# Fitting a nanobody to a response regulator

The starting nanobody covered a largely helical surface on a response regulator from the Patescibacteria group, where hydrophobic side chains lay among charged and polar neighbours. Every structure and binding outcome here was computed, and nothing was measured.

Target sequence: MDKNVFLIEDDRFLREMLSQKLSEQKIKVDVAMDGKTALEMVKTIKPDLVLSDLLLPDVDGFDILAEIQKNPNFANVPVLVLSNLDRMEDIKRAKDLGAKDFMVKSNFTSNEIVAKVKEFLKI

Starting nanobody: QVQLQESGGGLVQAGGSLRLSCVASGRSISELVSVWFRQAPGKERKFVAAIFDDFPLYAESVKGRFTISRDNAKNTVHLQMNSLKPEDTAVYYCHSRLLFSKDGYWGKGTQVTVSS

In silico complex, binder last:
């Protein structure tokens, strides 16, 4: 039952806290702290779920969604967006690029985010 | 509107201890990430420690020497600084933000001076 989450998040505190909370649920976490690292990792990583911010310091986060969508290794991997973007156009665009859910950060606690991840991991 | 007021700075000899406090008003600190930054003269402001939901995070340079904690009843965040070094000399700033917010609130800072 070792599930693996690919976390794409540039905020150090959030990245470290979510990684710890997921690890407490026996979920292994691979992290990318910027978009260039994430795009490189997509080439070889095989996670059970992607949890991704779209507001990254170096790369348009929608480009990361697009790269994941066309990668056959991710065909059955749910992608959840966790972002401060809240416009209906951005939410729709993320879903058109394959996101299974879009969580506006301000609407969720860290425990609710972990619960959502567990829901999509079916654990 | 959150307002933050730091206290507890001062002059201390190397090896000594200080306890900084940051009192928040306008919102419960239980809802906030509370962060300490420091800025040495002529240097950029640097992360020291943060806490949210009793999960602490420390800069490597202070790990094992500093302890961040919070007292929700007094709406106060503390930074216990032990084994102080001259390199710890800086203005220490309290910063608070919602967990997912890019924006936050800053205090005006408190001076810590560690003499050899």
């Amino acid at each position: 039952m070792d599930k693996n989450v690919f976390l794409i998040e540039d905020d150090r505190f959030l990245r470290e806290m979510l990684s710890q909370k997921l690890s407490e649920q026996k979920i292994k976490v691979d992290v990318a702290m910027d978009g260039k690292t994430a795009l490189e990792m997509v080439k070889t990583i095989k996670p059970d779920l992607v949890l991704s911010d779209l507001l990254l310091p170096d790369v348009d986060g929608f480009d990361i969604l697009a790269e994941i969508q066309k990668n056959p290794n991710f065909a059955n991997v749910p992608v959840l967006v966790l972002s401060n973007l809240d416009r209906m156009e951005d939410i729709k665009r993320a879903k058109d690029l394959g996101a299974k859910d879009f969580m506006v950060k301000s609407n969720f606690t860290s425990n609710e985010i972990v619960a959502k991840v567990k829901e999509f991991l079916k654990i | 509107q959150v307002q933050l007021q730091e206290s507890g700075g001062g002059l201390v000899q190397a090896g000594g201890s200080l306890r900084l406090s940051c009192v928040a008003s306008g919102r419960s600190i239980s809802e906030l990430v509370s962060v300490w930054f420091r800025q040495a003269p002529g240097k950029e402001r640097k992360f020291v420690a943060a806490i949210f939901d009793d999960f602490p995070l420390y800069a490597e340079s202070v790990k094992g020497r500093f302890t961040i904690s919070r007292d929700n009843a007094k709406n106060t965040v503390h930074l216990q600084m032990n084994s102080l070094k001259p390199e710890d000399t800086a203005v220490y700033y309290c910063h608070s933000r919602l967990l997912f917010s890019k924006d936050g609130y800053w205090g005006k800072g408190t001076q810590v001076t560690v003499s050899s």

Numbering is sequential along each chain and follows no antibody scheme. Each candidate was made from the best design so far, called the incumbent. CDR1, CDR2 and CDR3 are the nanobody's binding loops.

## 1. I51V

Binder Ile51, in CDR2, only grazed target Phe13. Predicted binding after I51V remained comparable, and the incumbent stayed. Valine grazed the same ring, suggesting that the missing methyl group contributed little.

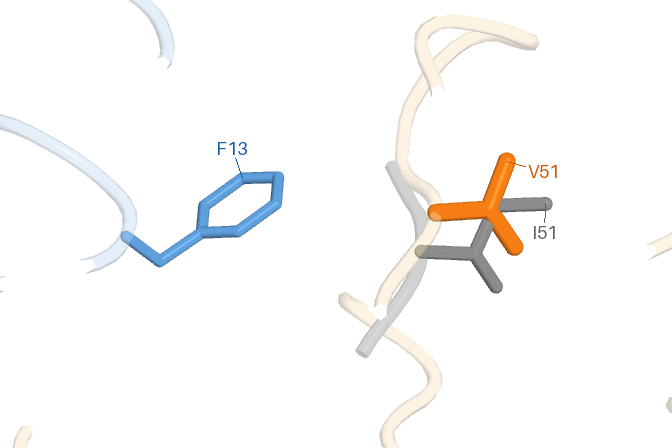
I51V beside target Phe13, with the old side chain gray, the new one orange and the target blue. Only one of the repeated predictions is pictured each time, with dashes for its possible hydrogen bonds; the text goes by what most predictions agree on, which may be fewer bonds.

## 2. I51W

The same marginal position was altered by I51W. The predicted grip was essentially unchanged, and the mutation was not kept. Tryptophan made no lasting contact, but the binder shifted, gaining framework contacts with target Arg12 and Phe13 while losing some through CDR2. These changes may have cancelled out.

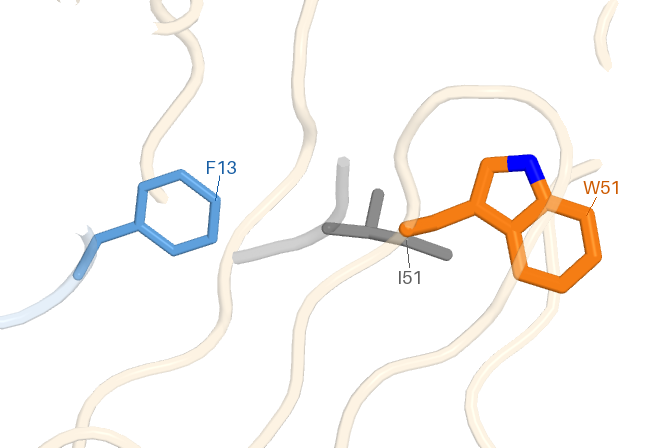
I51W beside target Phe13.

## 3. A50W and K102P

Binder Ala50 rested against target Phe13, while Lys102 in CDR3 brushed target Leu55. For the A50W/K102P variant, predicted affinity fell relative to the incumbent. No reliable bound structure emerged. Tryptophan may have crowded Phe13, although its effect was not separated from proline's.

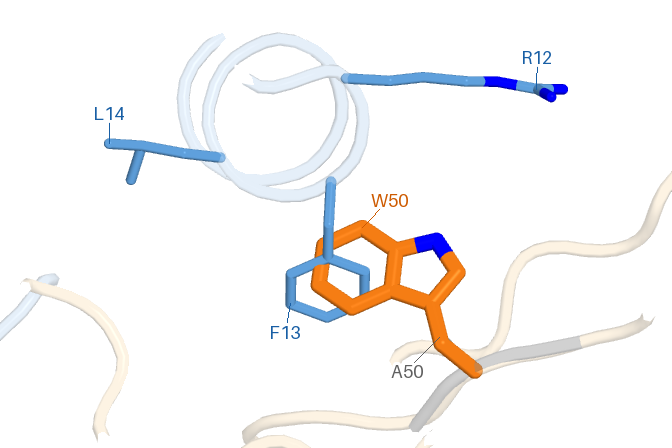
A50W laid onto the incumbent's pose, with target Arg12, Phe13 and Leu14.

## 4. V33L and L57I

Binder Val33 in CDR1 touched target Phe13, and Leu57 in CDR2 touched target Phe13 and Glu16. With V33L and L57I, predicted affinity improved, giving a new incumbent. Both replacements kept those partners, while binder Leu99 lost target Met17. A better hydrophobic fit around Phe13 was plausible, but neither mutation could be credited alone.

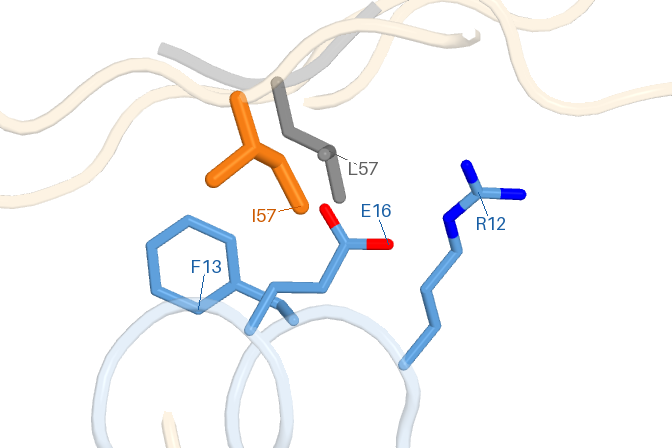
L57I with target Arg12, Phe13 and Glu16.

## 5. I51N and F55Y

Binder Ile51 skimmed target Phe13, and binder Phe55 lay against target Met17, Gln20 and Lys21. The predictions suggested that I51N with F55Y left affinity lower.

Tyrosine added hydrogen bonds to target Glu24 and the backbone of Gln20 and Lys21, while asparagine made no stable contact. Target Phe13 exchanged binder Phe52, Ile57 and Leu99 for Val35 and Phe47. A polar residue at 51 perhaps unsettled CDR2, outweighing the new bonds.

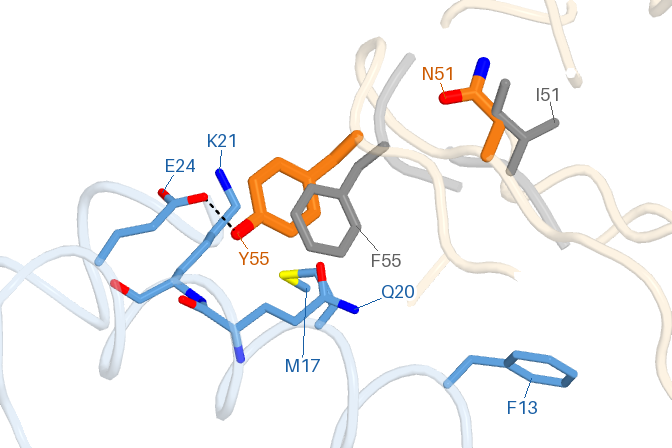
F55Y and I51N with target Phe13, Met17, Gln20, Lys21 and Glu24.

## 6. F55L, A59D, R97D and F100E

Binder Phe55 covered target Met17, Gln20 and Lys21, and binder Ala59 grazed target Arg12. In CDR3, Arg97 formed a salt bridge with target Asp11, while Phe100 touched target Leu14 and Lys105 and made a backbone hydrogen bond to Asn84.

After these mutations, the binder was predicted to hold on far more loosely, with no dependable pose. Placing like charges together at 97 and a charge against hydrophobic surface at 100 were both possible causes.

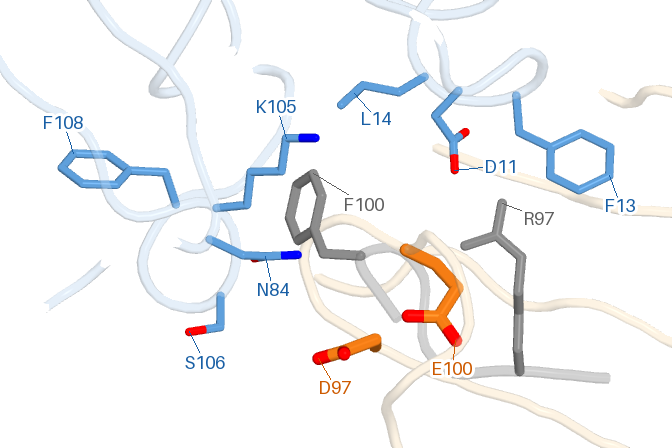
F100E and R97D with target Asp11, Leu14, Asn84 and Lys105.

## 7. L33R

Binder Leu33 sat against target Phe13. Predicted binding after L33R deteriorated sharply, and the binder could not be placed reliably. Arginine probably suited this hydrophobic patch poorly, since burying a charge is costly.

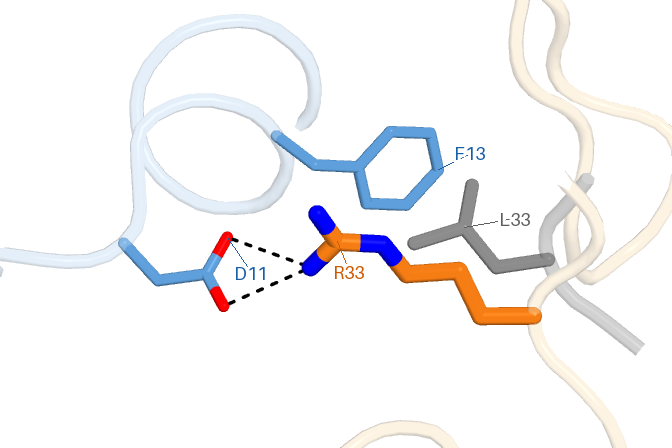
L33R with target Asp11 and Phe13.

## 8. R97T

The binder was altered by R97T at its salt bridge to target Asp11. Its predicted grip was thereby greatly loosened, and its position became uncertain. Short, neutral threonine presumably could not replace that charge pairing.

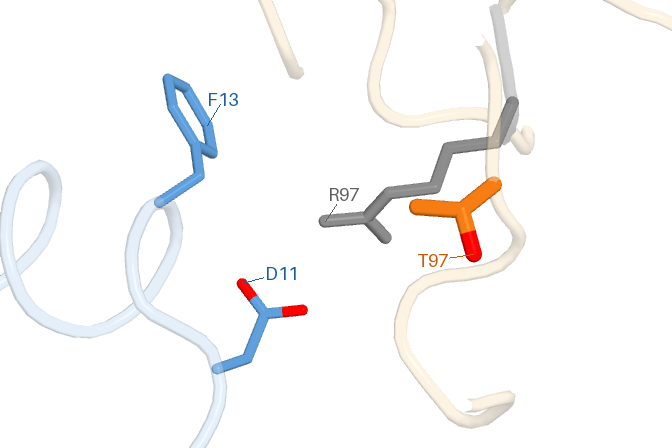
R97T with target Asp11 and Phe13.

## 9. R97N

R97N replaced the same partner of target Asp11 with an amide. For this variant, computed affinity fell steeply, without a trustworthy pose. Hydrogen-bonding ability apparently could not substitute for arginine's charge and reach.

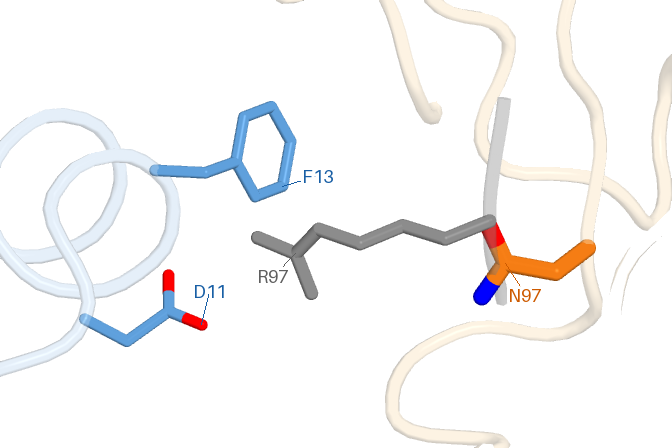
R97N with target Asp11 and Phe13.

## 10. F100Q

Binder Phe100 leaned on target Leu14 and Lys105, with its backbone bonded to Asn84. With F100Q, predicted affinity was greatly diminished versus the incumbent. No convincing complex emerged, and glutamine was probably too polar for this site.

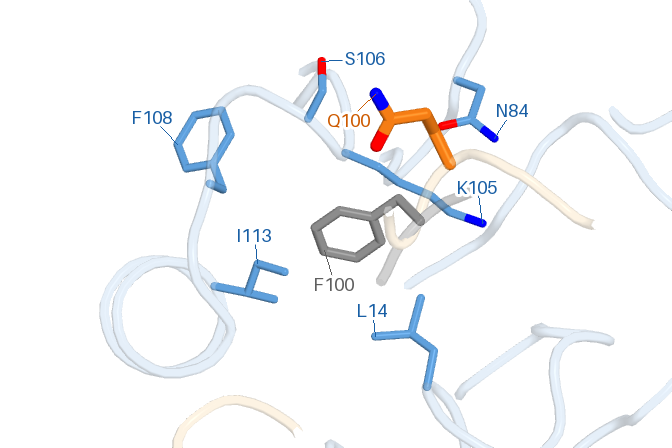
F100Q with target Leu14, Asn84, Lys105 and Ile113.

## 11. F52A and R97K

Binder Phe52 touched target Phe13, and binder Arg97 paired with target Asp11. F52A with R97K appeared to leave predicted affinity far lower, and the pose was unresolved. Keeping a positive charge was insufficient here, but the lost ring, lysine's different geometry or both could have been responsible.

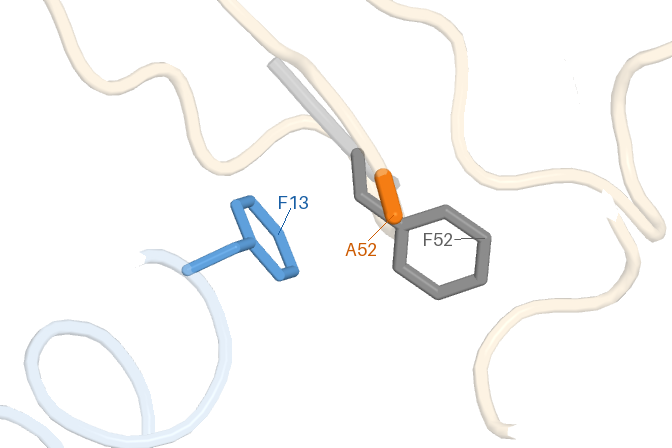
F52A beside target Phe13.

## 12. F100L

F100L replaced the ring lying on target Leu14 and Lys105 with a branched hydrophobic side chain. Afterwards, the binder was predicted to hold on more tightly, and it became the incumbent.

Leucine kept both partners and reached target Thr109 and Ile113, although the backbone bond to Asn84 disappeared. The binder shifted, so that target Phe13 met binder Val35, Phe37 and Phe47 in place of Phe52 and Ile57. The smaller side chain may have allowed better overall seating.

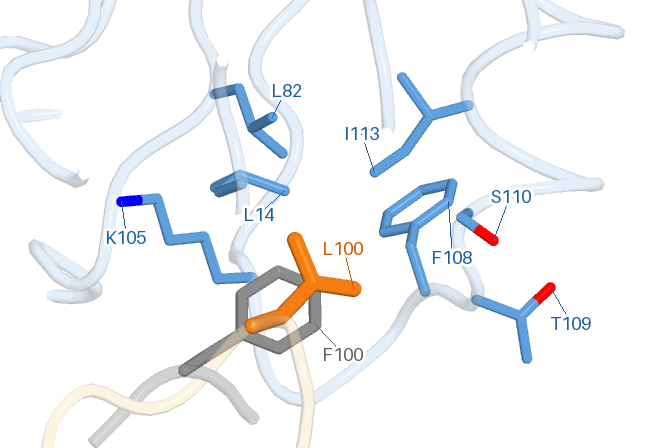
F100L with target Leu14, Lys105, Thr109 and Ile113.

## 13. S28P, I57L, L98G and L100F

Binder Ser28 and Leu98 had no persistent target contacts. Binder Ile57 touched target Glu16 and Met17, and binder Leu100 touched target Leu14, Lys105, Thr109 and Ile113. Predicted binding after these mutations deteriorated.

Positions 28 and 98 stayed out of contact, while Leu57 traded Met17 for target Phe13. Phe100 regained target Asn84 but lost Thr109 and Ile113, and binder Val35, Phe37 and Phe47 left Phe13. This resembled the previous shift in reverse, implicating L100F without isolating it.

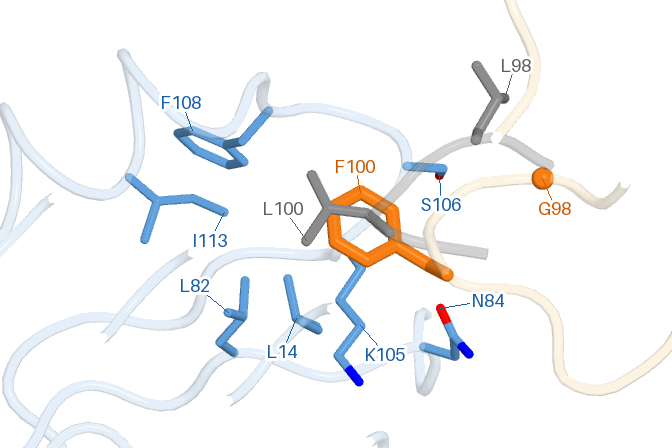
L100F and L98G with target Leu14, Asn84, Lys105 and Ile113.

## 14. A50P, I51F, F55V and K102L

In CDR2, Ala50 touched target Phe13, Ile51 grazed target Met17, and Phe55 covered target Met17 and Gln20. Binder Lys102 now formed a salt bridge with target Asp10 and touched Asp11. Once all four were altered, the predicted grip was greatly loosened. With no credible pose, the cause was unclear, though proline may have distorted the start of CDR2.

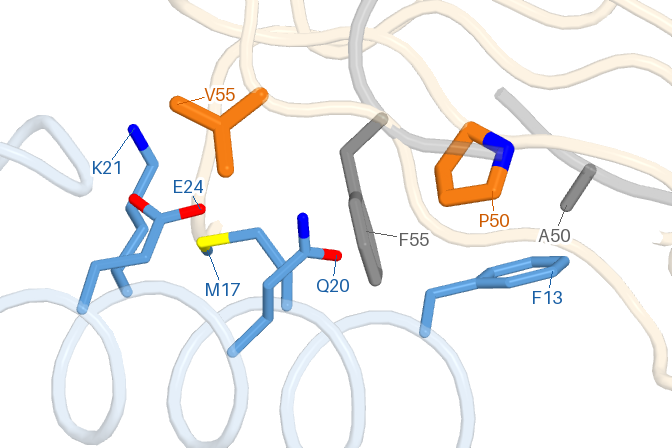
F55V and A50P with target Phe13, Met17 and Gln20.

## 15. L100W

Binder Leu100 nestled among target Leu14, Lys105, Thr109 and Ile113. For the L100W variant, modelled affinity fell. Trp100 gained hydrogen bonds to target Asn84 and the backbone of Lys105 and Phe108, yet binder Val35, Phe37 and Phe47 again left target Phe13. A bulky ring seemed to prevent the seating that leucine allowed.

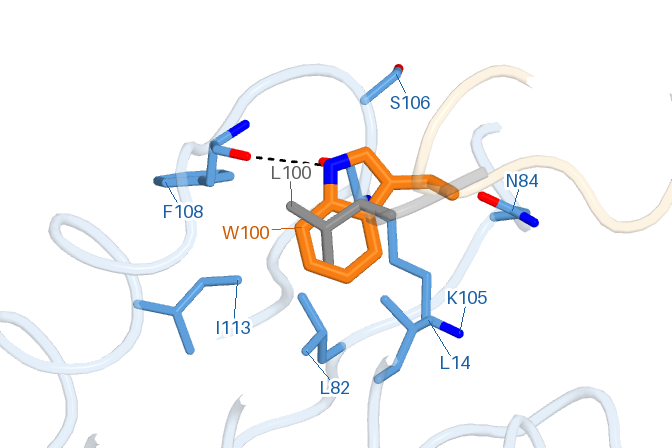
L100W with target Leu14, Asn84, Lys105 and Phe108.

## 16. D53Y and F55S

Binder Asp53 formed a salt bridge with target Lys21, and binder Phe55 rested on target Met17 and Gln20. With D53Y and F55S, expected affinity was greatly diminished. Tyrosine found no steady partner, and serine kept only Met17. Losing the charge pair, the ring's packing or both probably weakened this edge.

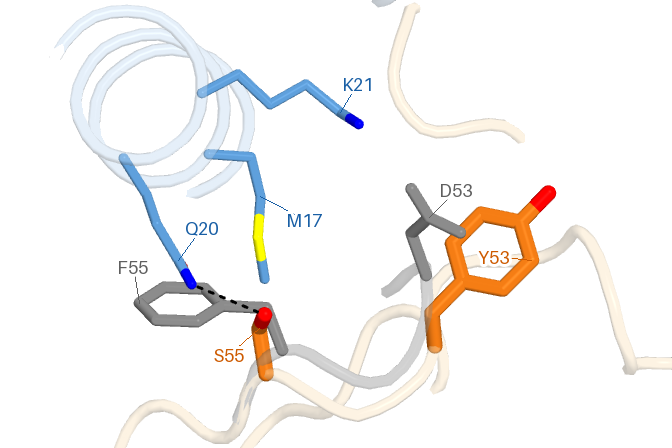
F55S and D53Y with target Met17, Gln20 and Lys21.

## 17. I51F

Binder Ile51 only brushed target Met17. I51F alone appeared to leave predicted affinity far lower. Phenylalanine made no consistent contact, and so small a contact change did not explain the result. Nor did size alone, since tryptophan had been tolerated in the starting design.

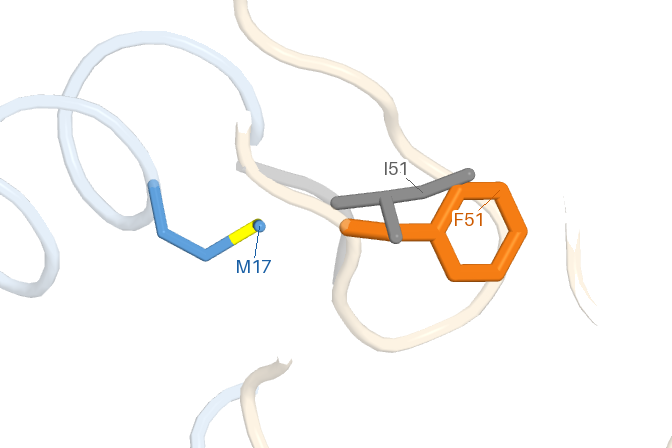
I51F beside target Met17.

## 18. S28N, F55Y, S101R and K102P

Binder Ser28 and Ser101 lacked steady contacts, binder Phe55 touched target Met17 and Gln20, and binder Lys102 engaged target Asp10 and Asp11. After these mutations, the binder was predicted to hold on more tightly, and all four were kept.

Tyr55 lay against target Gln20 and Glu24, hydrogen-bonding to the latter, and Arg101 reached target Ser106. Pro102 gave up the salt bridge, while Asn28 stayed out of contact. The gains at 55 and 101 may have helped, but neither was isolated. F55Y and K102P had each appeared in a rejected candidate, so a combination's result was an unsafe guide to its parts.

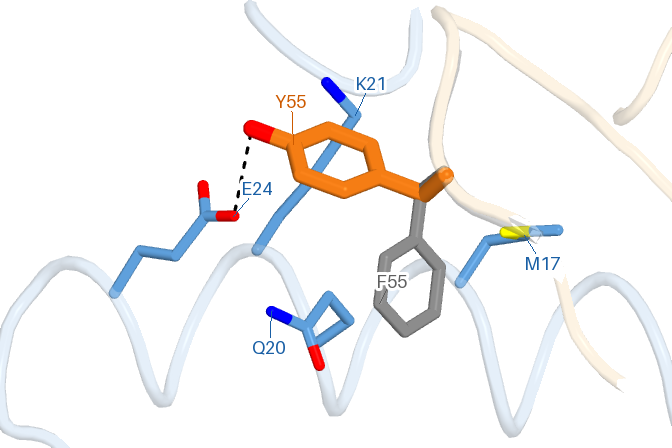
F55Y with target Met17, Gln20, Lys21 and Glu24.

## What the target wants from a binder

Candidate 18 was the best overall, carrying S28N, V33L, F55Y, L57I, F100L, S101R and K102P. Its predicted binding was far better than the starting design's, with moderate confidence in the modelled interface.

Final nanobody: QVQLQESGGGLVQAGGSLRLSCVASGRNISELLSVWFRQAPGKERKFVAAIFDDYPIYAESVKGRFTISRDNAKNTVHLQMNSLKPEDTAVYYCHSRLLLRPDGYWGKGTQVTVSS

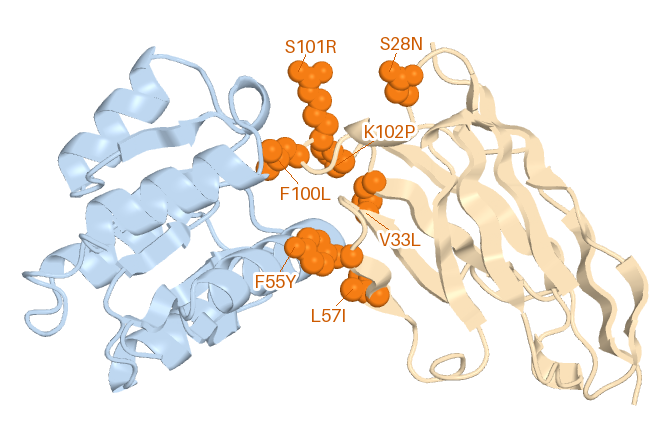
The whole final complex, with the target pale blue, the binder pale orange and side chains differing from the start as orange spheres.

The predictions favored a hydrophobic cradle for target Phe13, built from binder Leu33, Val35, Phe37, Phe47, Ala50 and Ile57. In CDR3, they favored arginine at 97 opposite target Asp11, and leucine at 100 against target Leu14, Lys105, Thr109 and Ile113. Binder Phe52 and Leu99 covered target Met17. At the polar edge, binder Asp53 paired with target Lys21 and binder Tyr55 with target Glu24, though neither position was tested alone.

They disfavored arginine at 33, short neutral residues at 97, polar or bulky aromatic residues at 100, and phenylalanine at 51. Extra hydrogen bonds did not guarantee better predicted binding, and seemed most useful when the packing around target Phe13 was preserved.